# Editing a minibinder against a Pedobacter protein

The target is a peptidase M23 domain-containing protein from Pedobacter antarcticus, possibly a single domain: MVMIVQYPHTLKFDSASGATTEIDENGDTVIIPGVTTTVEVQCRFEPNSKGQFLISNDGLQLYYAWKVYMPLGEVKLQSGMVITGFQNQDVIAFGTVQRFSEGQLNSTAWL

The starting design is an 87-residue minibinder: SREEALARVEELLSAMESYVRELLEMVERGEVDRSRFNELVLRYVSAMRELRRKKVELRRMPRGSRYIDRYADAVLRALEILLEQAQ

The two are predicted to dock like this:
Amino acid sequence: MVMIVQYPHTLKFDSASGATTEIDENGDTVIIPGVTTTVEVQCRFEPNSKGQFLISNDGLQLYYAWKVYMPLGEVKLQSGMVITGFQNQDVIAFGTVQRFSEGQLNSTAWL
Amino acid sequence: SREEALARVEELLSAMESYVRELLEMVERGEVDRSRFNELVLRYVSAMRELRRKKVELRRMPRGSRYIDRYADAVLRALEILLEQAQ
């Protein structure tokens, strides 16, 4: 019997929470630093071997290098987040999230 | 100008991502040392995150702020430094 690991990889990204923007006494915008934490999620990276692309909300064709599957509800990724993918300690994937979608059984991101 | 700085940040972010993906392909072919690649990615992730932060700050500055031109110039200067480090 062949064992198939559904989520053999790890994605990592930095989540900044608590960061705020304030206006100082002179009317200038200042950034108040928050807490940055590294989030790790079990996942599966699949390369875009067929050269497919997404259609953006603007109707443009967007190339993606990776499709990523992860457990439903573990994390909600946003467009523009920088994702590093690992197998053990090795970087095996890298990109910026272009789309994130929640299905019935898993969540999917395209990089 | 603000528009110029924003456009340059977008170009650099795209170029950095493409370069890392090329290096990953070379690592998979055994042409680049994996340990060095892993270390390079960490530096690129940090730089890309800082660039995105600067982009958000620049975009959110109010119209008429007396600091917009100076901040846009500072962003362009930071981009030149990051380009030198990426080589």

The site consists mostly of strands. Binder helices 1 and 2 cover a hydrophobic patch formed by target V82, V91, I92, A93 and F94. Helix 2 also reaches target D14, G80, D90 and I31, while helix 3 meets target D28.

All structures and binding effects here are computed, and none has been tested experimentally. Each trial edits the template, the best binder so far.

## Trial 1: E17Q/R34A

Q: What does removing charges from helices 1 and 2 with E17Q/R34A do?

A: Predicted affinity falls sharply, and no reliable complex emerges. In the template, E17 hydrogen-bonds to target T96, and R34 to the backbone of target V91. Alanine cannot replace arginine's bond, but the edits' effects cannot be separated.

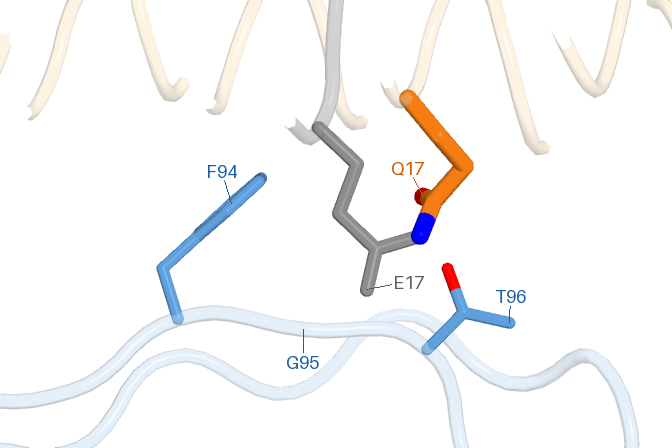
E17Q overlaid on the template pose near target F94, G95 and T96, with the old side chain gray, the new orange and target residues blue. The close-ups each come from a single predicted structure, whose polar contacts are dashed; the description keeps to bonds found in a majority of the models.

## Trial 2: E17K/R49Y

Q: How does E17K/R49Y fare?

A: It is predicted to bind far more weakly, with its placement uncertain. Lysine reverses the charge beside target T96, and tyrosine cannot reproduce R49's salt bridge to target D14. Either could matter.

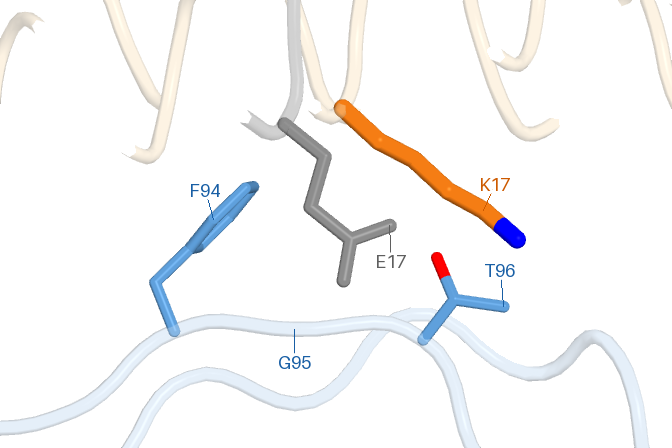
E17K overlaid on the template pose near target F94, G95 and T96.

## Trial 3: V20F/V45K

Q: What happens when V20F/V45K replaces two valines?

A: The modelled interface deteriorates greatly, leaving no dependable pose. Both valines rested against target F94, so added bulk or a buried charge may be responsible.

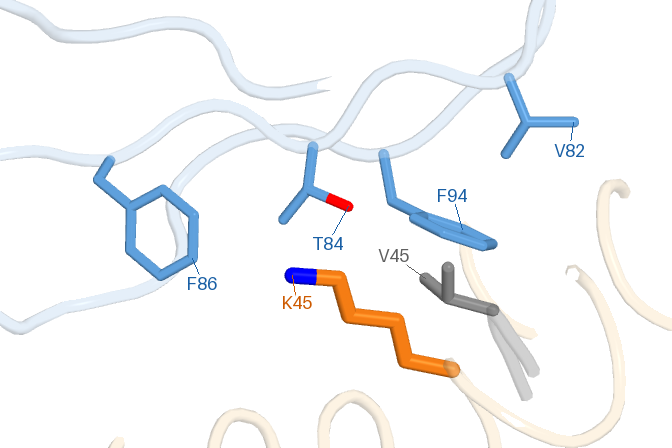
V45K near target V82, T84, F86 and F94.

## Trial 4: L24E/R34M

Q: What follows from L24E/R34M?

A: Predicted affinity decreases steeply, and the binder cannot be placed reliably. L24 lay against target I92 and A93, probably poor surroundings for a carboxylate. Methionine also gives up R34's hydrogen bond.

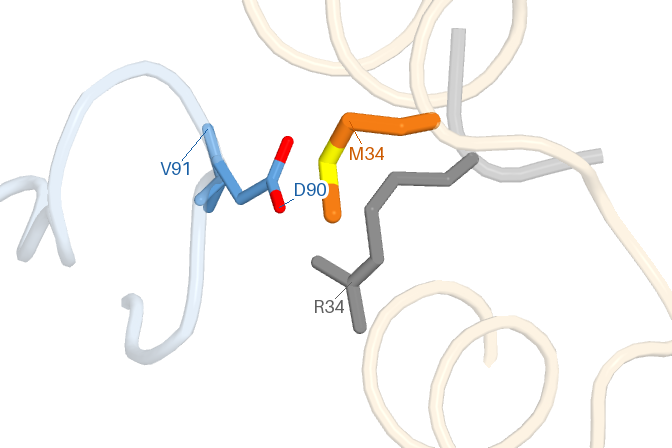
R34M overlaid on the template pose near target D90 and V91.

## Trial 5: L24F

Q: Does L24F alone, on helix 1, matter?

A: Predicted affinity is about unchanged, so the template stays. The ring adds target V91 and F94 to leucine's contacts, and binder L42 reaches target F86. However, binder E17 loses its hydrogen bonds to target T96, perhaps offsetting this.

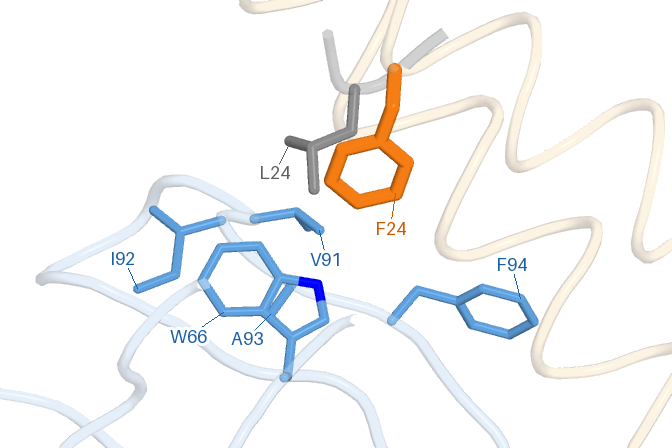
L24F near target W66, V91, I92, A93 and F94.

## Trial 6: L24F/V45A

Q: What about the combination L24F/V45A?

A: It is predicted to bind more tightly and becomes the template. F24 touches target W66, I92, A93 and F94, while A45 retains valine's contact with target F94. Since L24F alone was neutral, V45A makes the difference in this background, possibly by letting helix 2 settle closer.

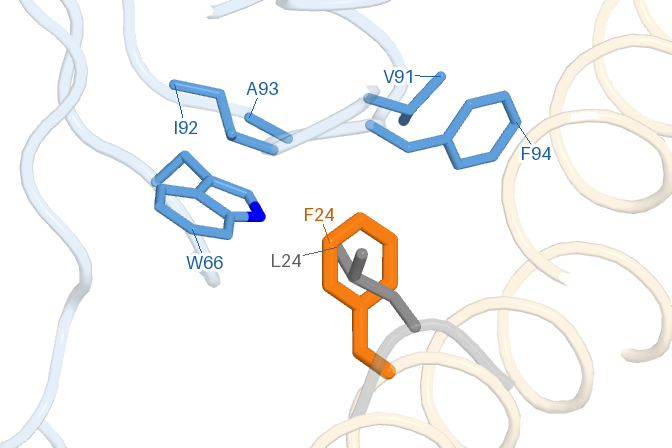
L24F beside target W66, V91, I92, A93 and F94.

## Trial 7: F37W/E57W

Q: How does helix 2 respond to F37W/E57W?

A: The design is predicted to bind far worse, without a convincing pose. F37 touched target V91, and E57 touched target I31. Tryptophan may be too bulky at either spot.

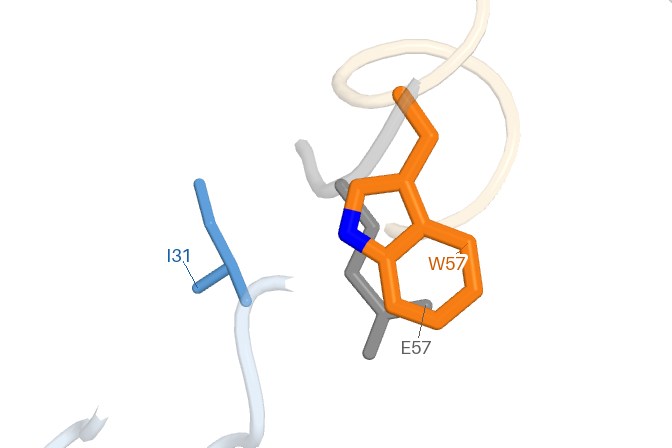
E57W near target I31.

## Trial 8: A45L/Y67W

Q: What does enlarging residues on helices 2 and 3 with A45L/Y67W do?

A: Predicted affinity falls. Y67 only grazed target T29, whereas W67 lies against it and hydrogen-bonds to target D28. L45 still meets target F94, but binder V41 no longer does, suggesting that leucine props the helix away.

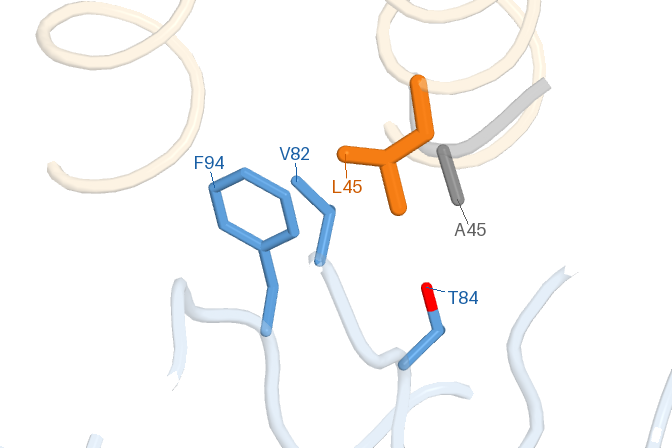
A45L near target V82, T84 and F94.

## Trial 9: R49S

Q: What comes of shortening a helix 2 side chain with R49S?

A: Predicted affinity rises, and the edit is kept. R49 had already lost its salt bridge to target D14. Serine still touches that aspartate but gives up target V82 and T84, while binder F24 gains target V91 and binder R53 gains target A16. Less bulk may let other residues fit better.

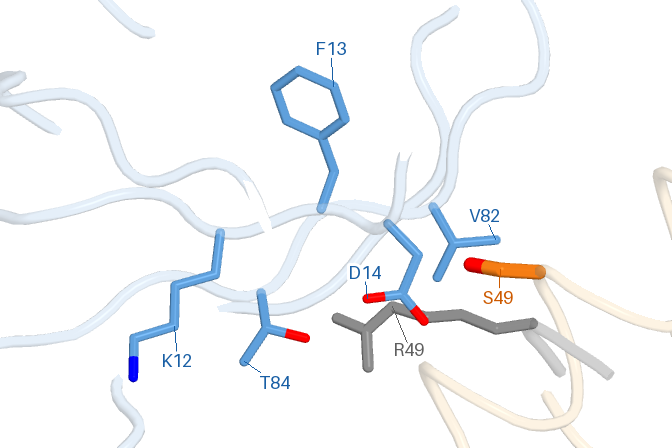
R49S near target D14, V82 and T84.

## Trial 10: M16F/K54Y

Q: How do the aromatic edits M16F/K54Y, on helices 1 and 2, fare?

A: The modelled interface improves, and both carry forward. Unlike lysine, Y54 rests steadily on target I31, a suitable nonpolar partner for a ring. Binder position 16 has no lasting target contact before or after, though an indirect contribution remains possible.

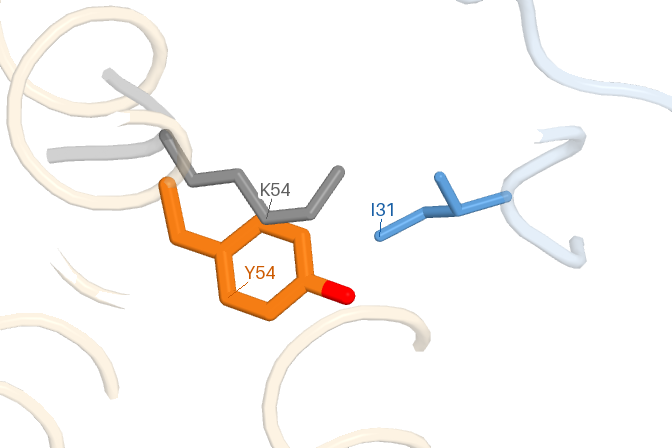
K54Y near target I31, with the old binder overlaid on the new pose.

## Trial 11: A45R/R53S

Q: What if A45R/R53S relocates an arginine along helix 2?

A: Predicted affinity falls sharply. R45 forms a salt bridge with target D14, but the binder shifts, and its A74 leaves target T29 and V30. S53 also loses arginine's contact with target A16. A new salt bridge need not repay lost packing.

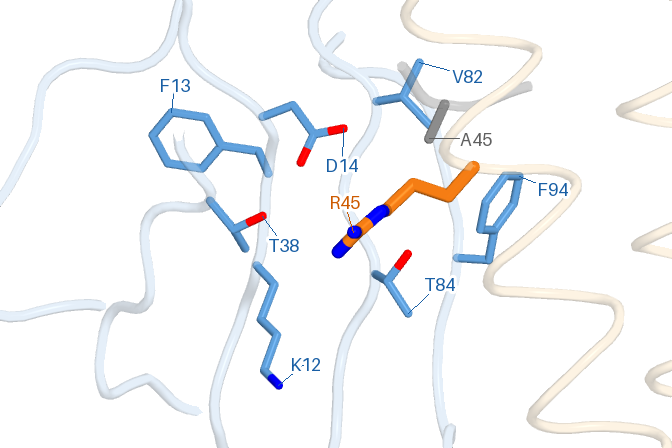
A45R near target D14, V82 and F94.

## Trial 12: R52W/L79A

Q: What is the effect of R52W/L79A, on helices 2 and 3?

A: The design is predicted to bind better and becomes the template. W52 trades arginine's hydrogen bonds to the backbone of target S79 and G80 for packing that extends from target G80 and M81 to Q78. Its broad ring may suit this surface. Binder position 79 makes no steady target contact either way, but neither edit is tested alone.

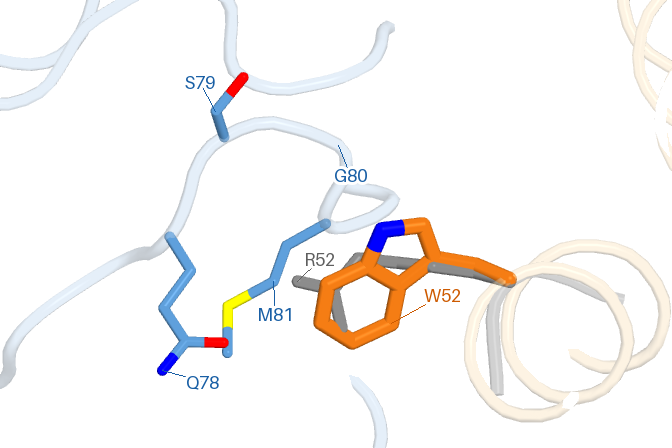
R52W near target Q78, S79, G80 and M81.

## Trial 13: A74Y

Q: What does A74Y do on helix 3?

A: Predicted affinity decreases. Alanine nestled against target T29, V30 and I31, whereas tyrosine meets target P33 instead. Binder Y54 loses target I31, and binder Y67 and Y71 lose contacts with target T21, suggesting that the ring does not fit alanine's space.

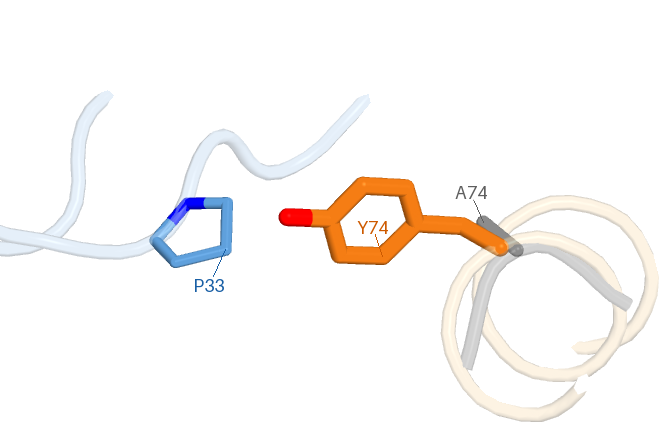
A74Y near target P33, with the old binder overlaid on the new pose.

## Trial 14: M48Y/S49Y

Q: How do adjacent helix 2 tyrosines, M48Y/S49Y, perform?

A: The design is predicted to bind far more weakly. Y48 keeps target V82 and F94 and adds T96, while Y49 hydrogen-bonds to the backbone of target A16. These added contacts do not explain the decline.

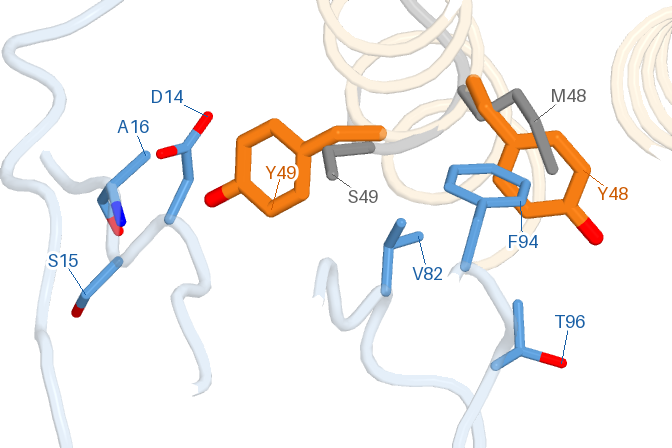
M48Y/S49Y near target D14, A16, V82, F94 and T96.

## Trial 15: V20F/M48F

Q: What results from V20F/M48F?

A: The modelled interface deteriorates greatly. Both positions still touch target F94, but binder F24 loses target V91, and binder W52 slips off target M81 while gaining other contacts. The rings may crowd the patch.

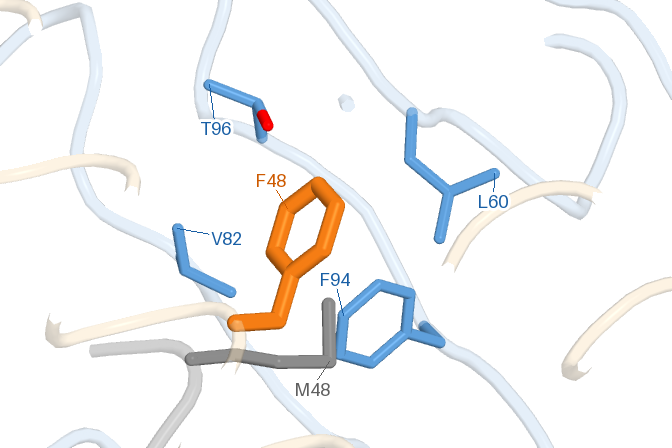
M48F near target L60, V82, F94 and T96.

## Trial 16: A45E/R77Y

Q: How does A45E/R77Y, on helices 2 and 3, compare?

A: It is predicted to bind much worse. E45 brings negative charge close to target D14, and Y77 loses arginine's contact with target D28 and hydrogen bond to the backbone of target T29. Both changes plausibly hurt.

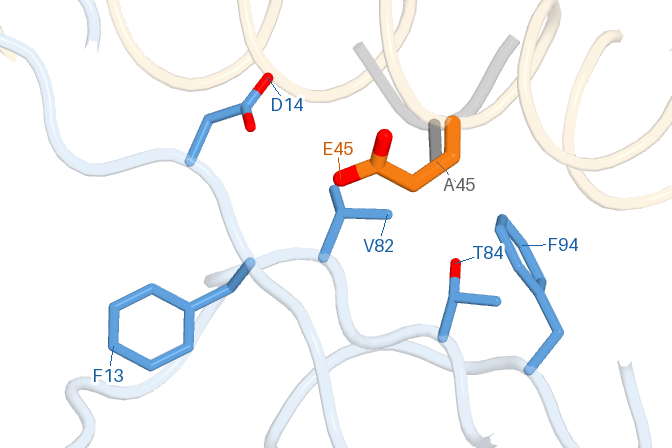
A45E near target D14, V82, T84 and F94.

## Trial 17: F24Y/V41Q

Q: What happens when F24Y/V41Q adds polar groups?

A: Predicted affinity falls steeply, with no trustworthy placement. F24 and V41 both covered target V91, so the new groups may be buried without hydrogen-bond partners.

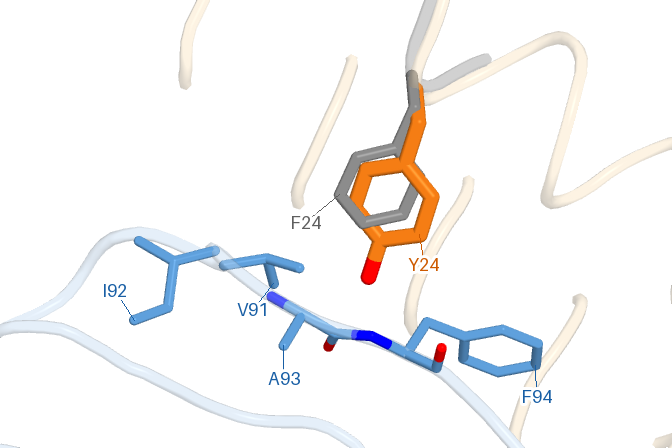
F24Y overlaid on the template pose near target V91, I92, A93 and F94.

## Trial 18: M48I

Q: What does the hydrophobic swap M48I do?

A: Predicted affinity decreases greatly. Isoleucine keeps target V82 and F94, yet binder F24 loses target V91 and binder W52 loses target M81. Methionine's flexible, unbranched chain may fit where branches and rings do not.

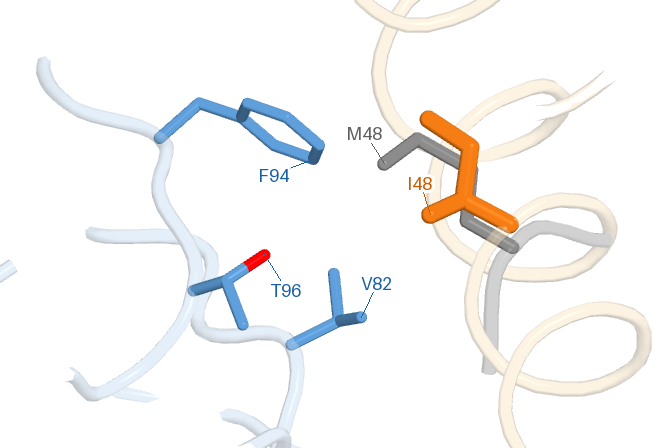
M48I near target V82, F94 and T96.

## Trial 19: R34M

Q: What does R34M do by itself?

A: Predicted affinity stays about level, and the template is retained. Methionine touches target D90 as arginine did but lacks the bond to target V91's backbone, which therefore seems dispensable here. This points toward L24E in trial 4, although that template differed.

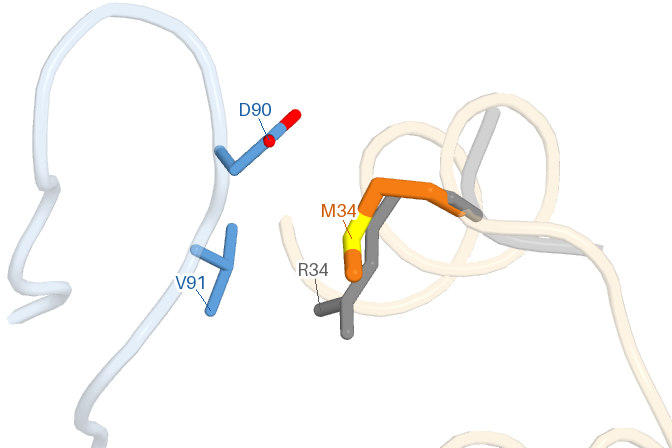
R34M near target D90 and V91.

## The final design: M16F/L24F/V45A/R49S/R52W/K54Y/L79A

The best design, from trial 12, is predicted to bind far more tightly than the start, with a confidently modelled interface: SREEALARVEELLSAFESYVRELFEMVERGEVDRSRFNELVLRYASAMSELWRYKVELRRMPRGSRYIDRYADAVLRAAEILLEQAQ

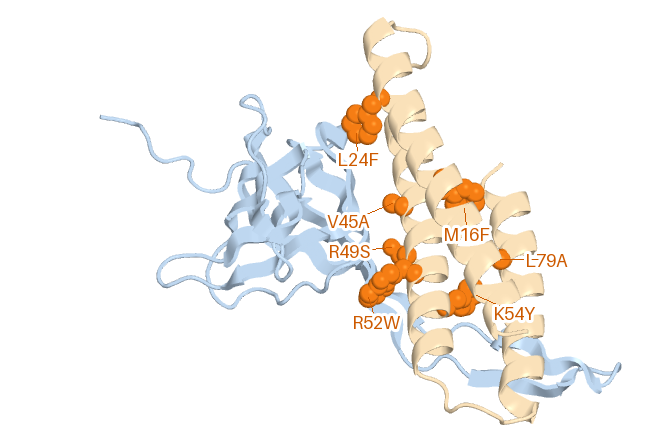
The final complex, with the target pale blue, the binder pale orange and side chains that differ from the start as orange spheres.

## What this target wants

The predictions favor nonpolar cover over target V82, F86 and V91 through F94, supplied by binder V20, F24, F37, V41, L42, A45 and M48. Shape matters within that layer, where alanine does best at 45 and methionine at 48.

Around it, they favor small residues at binder 49 and 74. The best design also places W52 against target Q78, G80 and M81, and Y54 against target I31, though each arrived with another edit. Polar binder residues N38, S46, Y67 and R77 hydrogen-bond to target D90, D14, T21 and T29, respectively.

The predictions argue against bulk at binder 45 or 74, branches or rings at 48, and charged or polar groups in the hydrophobic patch, although much of that evidence comes from paired edits. An added contact is worth little if it unsettles the surrounding packing.